Substitutions in a minibinder against shikimate kinase

The target was shikimate kinase from Armatimonadota.

Target sequence: MVTSLTPNLVLVGFMGSGKSTIGRRCAHDLGYGFVDTDSIIEAQERTSVAEIFAARGESGFRDLETAAVEEAASRDHRVIATGGGAVLRQSNREALRRTGIVIWLRITPEEIVARCGDGRTRPLLARSEDRLERVTALLQEREPAYAAAAHRQVCSTGLTRREAAQRVLRVYDELKRTWCLPAPSAP

Starting binder: QSSESFEEFLDSFLDYAQKVNPNLTKDEFYELFAEYQKKKNYVLSSEDKEYFPEMMQIAYYDFKKKNQ

Predicted starting complex, target first:
């Protein structure tokens, strides 16, 4: 009957967007708990994501991911960082939106390539002249799911992690005001 | 124990996988990776876990592309 008045803050986005780093900073500033769906999966399975993929394949990983999303969304006052593919399932998008404000951390393919490997190593994504094309294609494939999940997007390209977190918090506070709309004026 | 980035570790794995069997299926590739990771005692950071599925997709495409 009465729903929570304090929605979770949910960060979705592609690799290199900084979901976990930005999410942890947001959690500190809000005084919320921080959870990561991939860490929930590993804790529940008591093994690594690589071993889960090997034993269960991608399909089985996605089933465990759905359970982790439900666990993450089951409480309030959380900042939830999702794995990059968690929003591919509609049921996961619905669960996250039911108890949280979902913000898509957007990032350009160019920034993804620049950020992978901390800029000091040559990451796998930067070894090929076609690297940018592969990242762009995969991101384009994922973007409809991010868009379907998100209440708002925040572009993190060119921002420090502090700046991105501040922008996320500003958007969250704005959207939170409408999350629990005042009752209409009584006639 | 490794000081390698995940990307560097994947590059080493791709070379290893090619030597083991250049015609691995996707599931066999994932199984071989898990064995290799365990053998090398490589530990994924929390940040690497965030996009492990995407990195494995890219790694498998690179693996298959080398065999064309």
């Amino acid at each position: 009957m009465v729903t929570s008045l304090t929605p979770n803050l949910v960060l979705v986005g592609f690799m290199g967007s900084g979901k976990s780093t930005i999410g942890r900073r947001c959690a500190h500033d809000l005084g919320y708990g921080f959870v990561d769906t991939d860490s929930i999966i590993e804790a529940q399975e008591r093994t690594s994501v690589a071993e889960i993929f090997a034993a269960r394949g991608e399909s089985g990983f996605r089933d465990l991911e759905t359970a982790a999303v439900e666990e993450a969304a089951s409480r309030d006052h959380r900042v939830i960082a999702t794995g990059g593919g968690a929003v591919l399932r509609q049921s996961n998008r619905e669960a996250l939106r039911r108890t949280g404000i979902v913000i898509w951390l957007r990032i350009t393919p160019e920034e993804i390539v620049a950020r992978c490997g901390d800029g000091r190593t040559r990451p796998l994504l930067a070894r090929s002249e076609d690297r940018l094309e592969r990242v762009t294609a995969l991101l384009q494939e994922r973007e409809p799911a991010y868009a379907a999940a998100a209440h708002r997007q925040v572009c993190s390209t060119g921002l420090t992690r502090r700046e991105a977190a501040q922008r996320v918090l500003r958007v969250y506070d704005e959207l939170k005001r409408t999350w629990c709309l005042p009752a209409p004026s009584a006639p | 124990q490794s000081s390698e980035s995940f990307e560097e570790f994947l590059d080493s794995f791709l070379d290893y996988a090619q030597k083991v069997n250049p015609n691995l299926t996707k599931d066999e590739f994932y199984e071989l990776f898990a064995e290799y990771q365990k053998k090398k005692n490589y530990v994924l950071s929390s940040e690497d876990k965030e996009y492990f599925p995407e990195m494995m997709q890219i790694a498998y495409y690179d693996f298959k592309k080398k065999n064309q």

Every structure and binding outcome here came from computation, not experiment.

1. The first mutant had alanine in place of both Glu7 and Leu44, and tyrosine in place of Phe52. Predicted binding was weaker than for the starting binder, which remained the reference (the best design so far). Neither could be placed reliably on the target, so contacts offered no explanation.

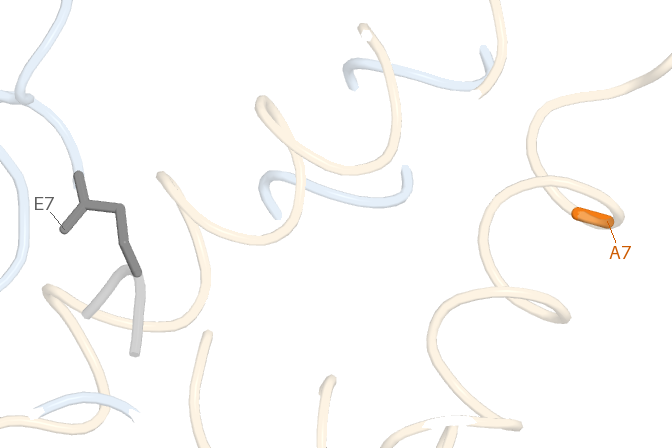
Alanine in place of Glu7, with the binders superimposed and no target residue close enough to draw; close-ups show old side chains gray, new ones orange and target residues blue. Dashes in these pictures mark polar contacts in a single prediction; the description keeps to bonds found in a majority of the models.

2. Aspartate in place of Glu8, isoleucine in place of Ser46 and glutamate in place of Ala59 were predicted to impair binding. The binding mode remained uncertain.

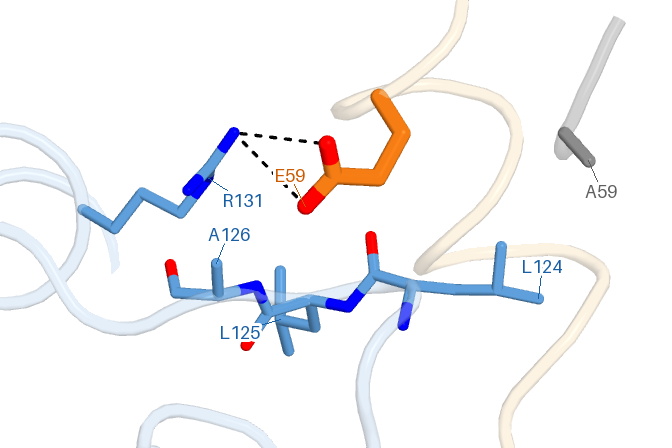
Glutamate in place of Ala59, superimposed, with target Leu124, Leu125, Ala126 and Arg131.

3. Aspartate in place of Glu7, leucine in place of Phe33 and alanine in place of Glu54 gave a predicted loss, again with no dependable complex to interpret.

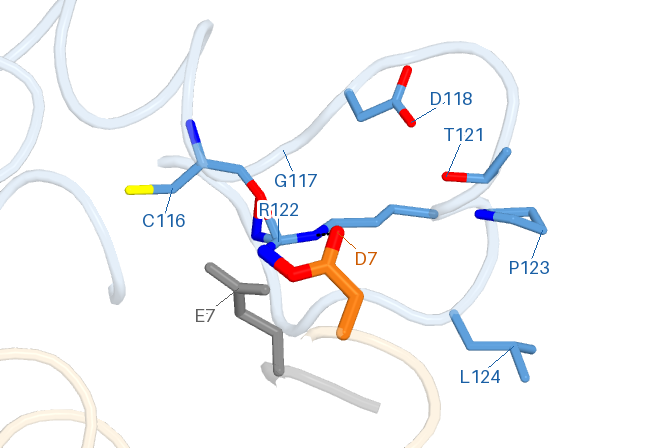
Aspartate in place of Glu7, with target Cys116, Gly117, Arg122 and Leu124.

4. Isoleucine in place of both Phe52 and Glu54 was computed to be unfavorable. The added hydrophobic surface on helix 3 brought no settled pose.

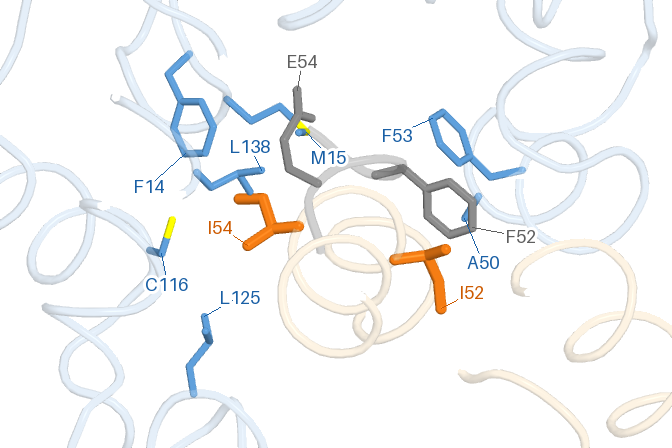
Isoleucine in place of Phe52 and Glu54, with target Phe14, Met15, Phe53 and Leu138.

5. Phenylalanine in place of Asp11 and arginine in place of Lys49 left predicted binding about the same. Placement was still unresolved, and the starting binder stayed the reference.

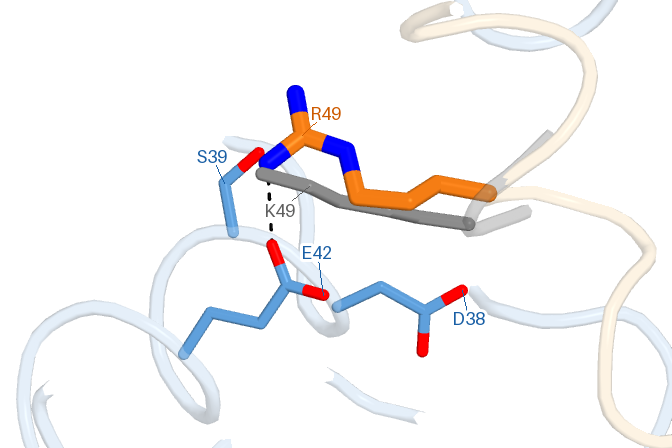
Arginine in place of Lys49, with target Asp38, Ser39 and Glu42.

6. With valine in place of Leu14, tyrosine in place of Phe52 and methionine in place of Tyr61, predicted binding was stronger, and this mutant became the reference. A credible pose emerged. On helix 3, Tyr52 rested against target Val49, Ala50 and Phe53, a hydrophobic patch suited to an aromatic ring, and Met61 lay along target Arg134. Val14 made no consistent contact. Tyr52 had also been in mutant 1, so it did not ensure a gain.

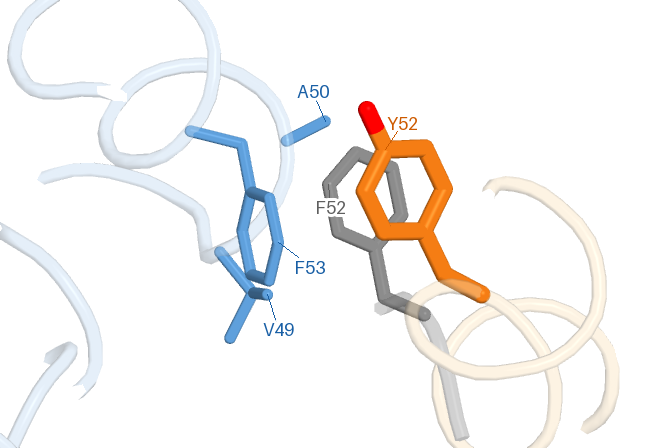
Tyrosine in place of Phe52, with target Val49, Ala50 and Phe53.

7. Histidine in place of Tyr52 caused a large predicted loss, and the pose became unreliable. The smaller, more polar ring probably covered the target's Val49, Ala50 and Phe53 poorly. Hydrophobicity was not necessarily enough, though, since the earlier phenylalanine and isoleucine designs had also lacked a clear pose.

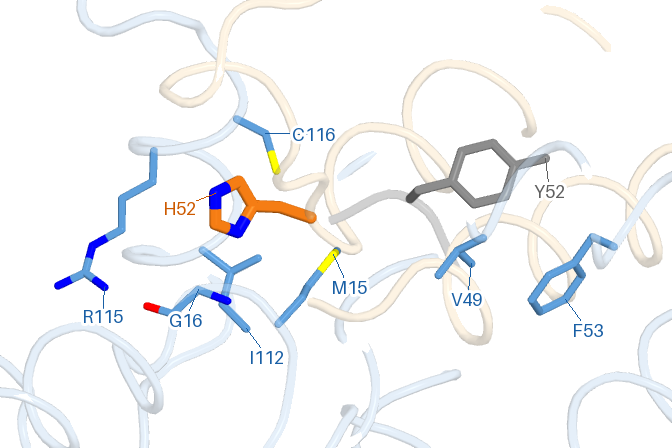
Histidine in place of Tyr52, overlaid on the reference pose, with target Met15, Val49 and Phe53.

8. Glutamate in place of Tyr30, glutamine in place of Glu54 and valine in place of Ile58 were predicted to impair binding severely. No trustworthy pose remained. In the reference, Tyr30 on helix 2 had leaned on target Phe53 and Glu58, Glu54 had formed a salt bridge with target Arg142, and Ile58 had nestled against target Arg134, Val135 and Leu138. Placing an acid beside an acid, removing a charge pair or shortening a hydrophobic side chain could each have hurt.

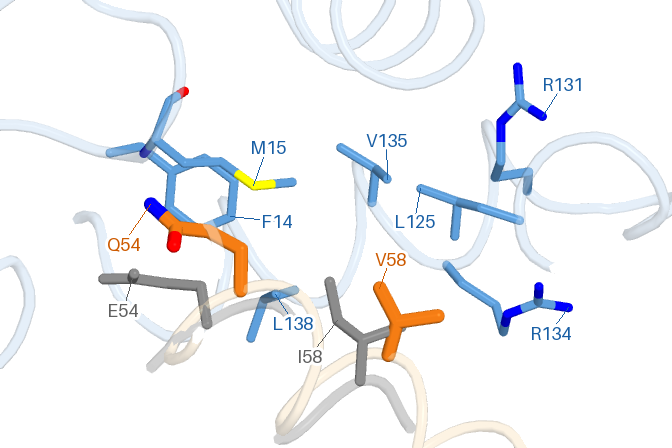
Glutamine in place of Glu54 and valine in place of Ile58, with target Phe14, Met15, Val135 and Leu138.

9. Glutamate in place of Ser3, glycine in place of Glu7 and lysine in place of Glu8 made little difference to predicted binding and were not kept. Position 7, on helix 1, traded its salt bridge with target Arg131 for a backbone hydrogen bond with target Leu124. Glu3 grazed target Arg122, and Lys8 found no regular partner. The new contacts may have offset the lost bridge.

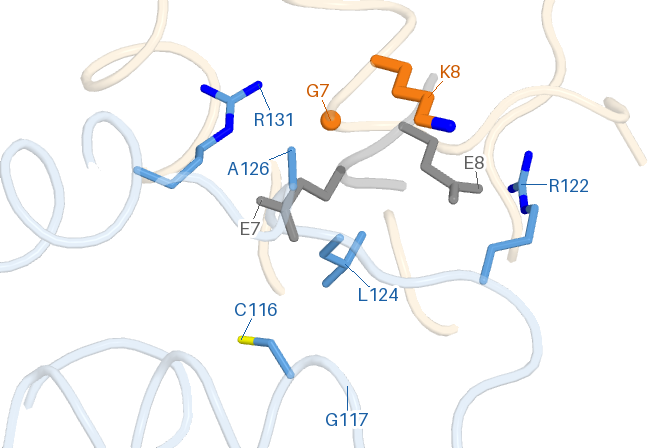
Glycine in place of Glu7 and lysine in place of Glu8, with target Arg122, Leu124 and Arg131.

10. Leucine in place of Glu7 and lysine in place of Ser46 produced a predicted gain and a new reference. Leu7 gave up the salt bridge but packed against target Cys116, Gly117 and Arg131, while position 46 still had no lasting contact. Binder Tyr51 and Met55 also reached target Arg115 and Cys116, respectively. Closer packing here may have helped, although neither substitution was tested alone.

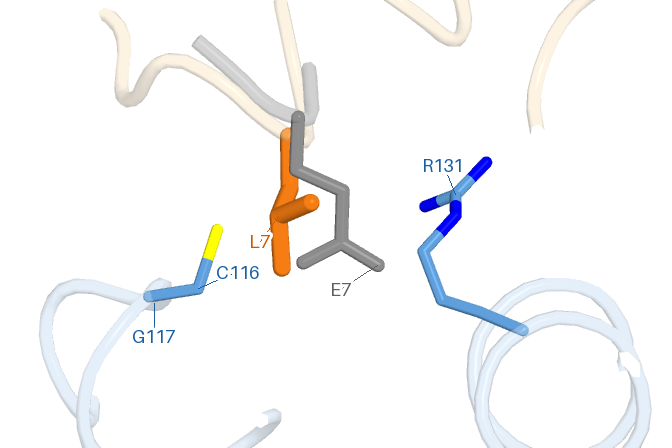
Leucine in place of Glu7, with target Cys116, Gly117 and Arg131.

11. Tryptophan in place of Tyr51 and valine in place of Lys65 were computed to be roughly neutral, so the reference stood. The larger ring kept tyrosine's contacts with target Met15, Gly16, Arg115 and Cys116 and added Ile112. Valine removed a positive charge near target Arg134 but also most of the packing there.

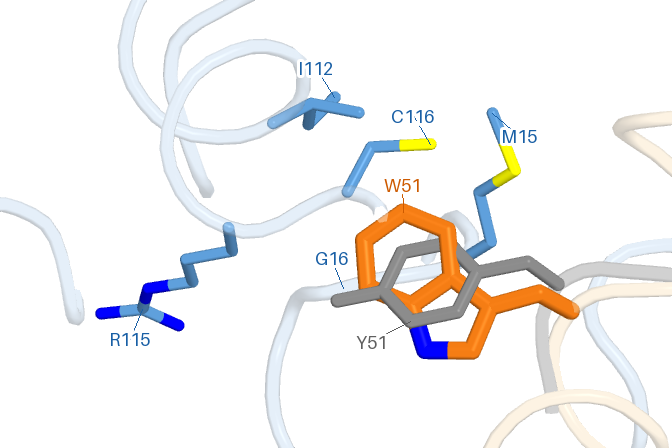
Tryptophan in place of Tyr51, with target Met15, Gly16, Ile112, Arg115 and Cys116.

12. Lysine in place of Glu31 and valine in place of Ala34 were predicted to improve binding, and both were carried forward. The old helix 2 residues had only brushed the target. Lys31 now packed against target Ala54, and Val34 against target Ala50, Glu51 and Ala54. Small alanines leave room for a partner's side chains, so the pair plausibly filled a gap.

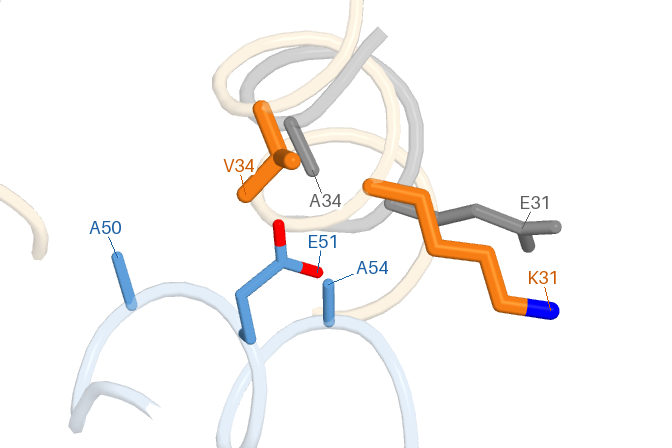
Lysine in place of Glu31 and valine in place of Ala34, with target Ala50, Glu51 and Ala54.

13. With valine in place of Glu54 and isoleucine in place of Gln57, predicted binding was far weaker, and the binder lost its defined placement. Glu54 had packed around target Phe14 and Met15, hydrogen-bonded to the backbone of target Gly85 and paired with target Arg142. Gln57 had hydrogen-bonded to that same arginine. Hydrocarbon side chains could supply none of those polar interactions, a likely reason for the loss.

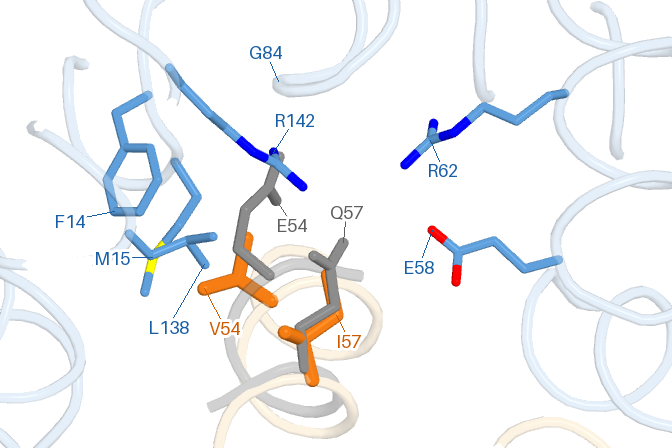
Valine in place of Glu54 and isoleucine in place of Gln57, with target Phe14, Met15, Leu138 and Arg142.

14. Histidine in place of Leu7, glutamine in place of Leu10 and tyrosine in place of Glu50 were computed to be strongly unfavorable. His7 stayed beside target Arg131 but left Cys116, Gln10 skimmed that arginine as leucine had, and Tyr50 pressed against target Ser20. Binder Glu54 lost its hydrogen bond to target Gly85, and binder Met55 left target Arg131, while binder Lys65 gained a salt bridge with target Asp130. These shifts did not clearly account for so large a drop.

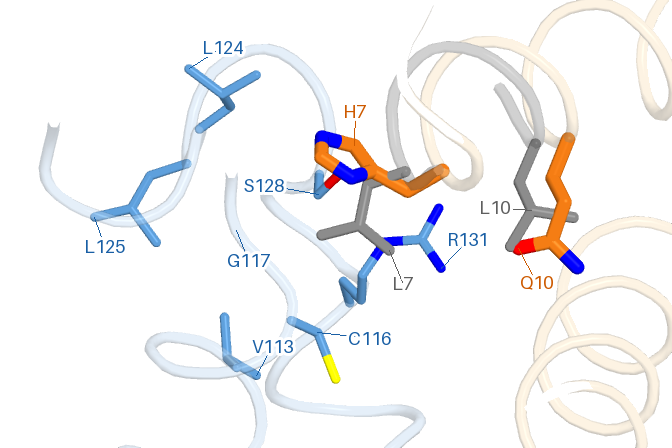
Histidine in place of Leu7 and glutamine in place of Leu10, with target Cys116, Gly117 and Arg131.

15. Aspartate in place of Pro53 gave stronger predicted binding and became the reference. It kept proline's packing against target Phe53 and added salt bridges with target Arg62 and Arg142. These apparently outweighed the nearby negative charges of target Glu58 and Glu65, and removing a proline may also have eased helix 3. Binder Asp27 and Glu50 gained hydrogen bonds to the target's Glu58 backbone and Ser20, respectively, although binder Glu54 let go of target Gly84 and Gly85.

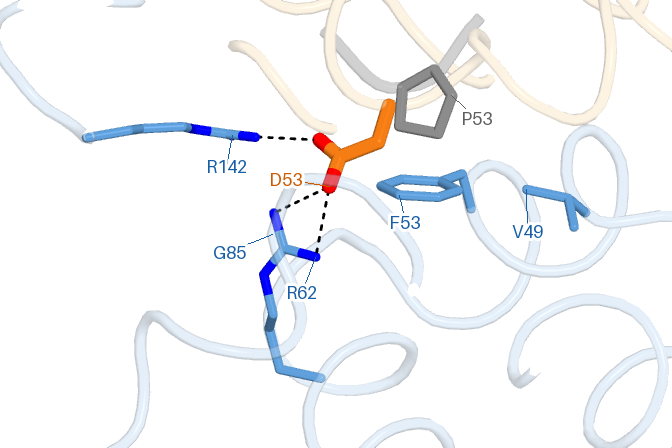
Aspartate in place of Pro53, with target Phe53, Arg62 and Arg142.

16. Lysine in place of Glu54 and arginine in place of Lys65 led to a steep predicted loss, leaving no reliable pose. Glu54 had sat against target Phe14, Met15 and Leu138, hydrogen-bonding to the Met15 backbone, and Lys65 had paired with target Glu133. Arginine preserved the charge at 65, so reversing the charge at 54, near the target's arginines, was the likelier cause, though it was not isolated.

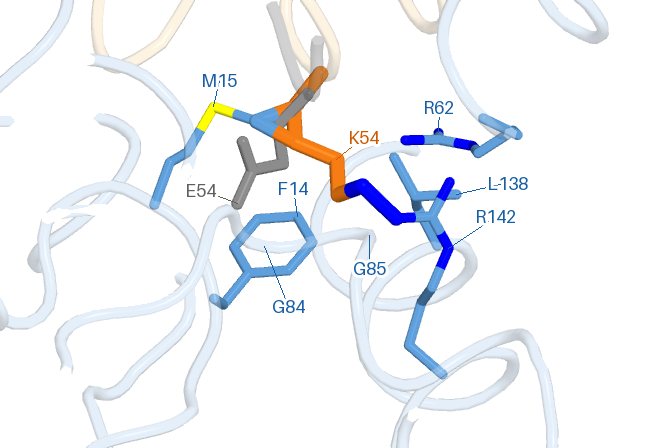
Lysine in place of Glu54, with target Phe14, Met15, Arg62 and Arg142.

17. Alanine in place of Leu7, leucine in place of Phe29 and serine in place of Gln57 were computed to be favorable and were kept. Ala7 only lightly touched target Leu124 and Arg131, and position 29 stayed off the interface. Ser57 retained packing against target Leu138 but lost glutamine's hydrogen bond to target Glu58. Binder Asp62 replaced Lys65 in packing against target Arg134. Smaller side chains may have let the helices settle, but the contacts did not establish why.

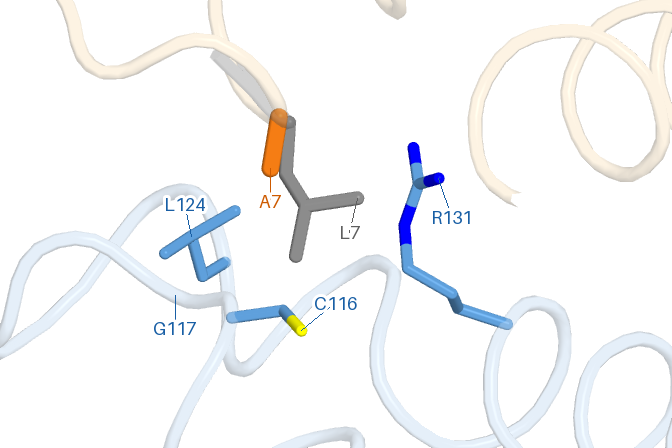
Alanine in place of Leu7, with target Cys116, Gly117, Leu124 and Arg131.

Mutant 17 was the best design overall, with a confidently modelled interface and far stronger predicted binding than the starting binder.

Final binder: QSSESFAEFLDSFVDYAQKVNPNLTKDELYKLFVEYQKKKNYVLSKEDKEYYDEMMSIAYMDFKKKNQ

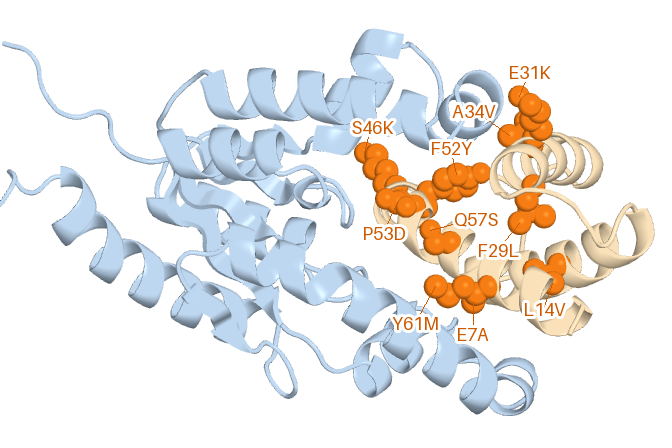
The final complex, with the target pale blue, the binder pale orange and side chains that differ from the start as orange spheres.

The predictions favored a binder whose helix 3 carried most of the interface. That meant tyrosine at 52 against the target's Val49, Ala50 and Phe53, a large aromatic at 51 against its Met15 and Cys116, and hydrophobic Ile58 and Met61 along its Arg134 helix. On helix 2, Tyr30 covered target Phe53 and Glu58, while Lys31 and Val34 filled in around target Ala54.

The target's arginines favored acidic partners: binder Asp53 for Arg62 and Arg142, and binder Asp62 for Arg131 and Arg134. Binder Glu54 supplied packing and a hydrogen bond at target Met15, while binder Lys26, Lys38 and Lys65 met target Glu58, Glu51 and Glu133, respectively. Position 7 needed neither charge nor bulk.

The predictions argued against histidine at 52, proline at 53 and replacing Glu54. Every mutant that altered Glu54 had weaker predicted binding, although each also carried other substitutions.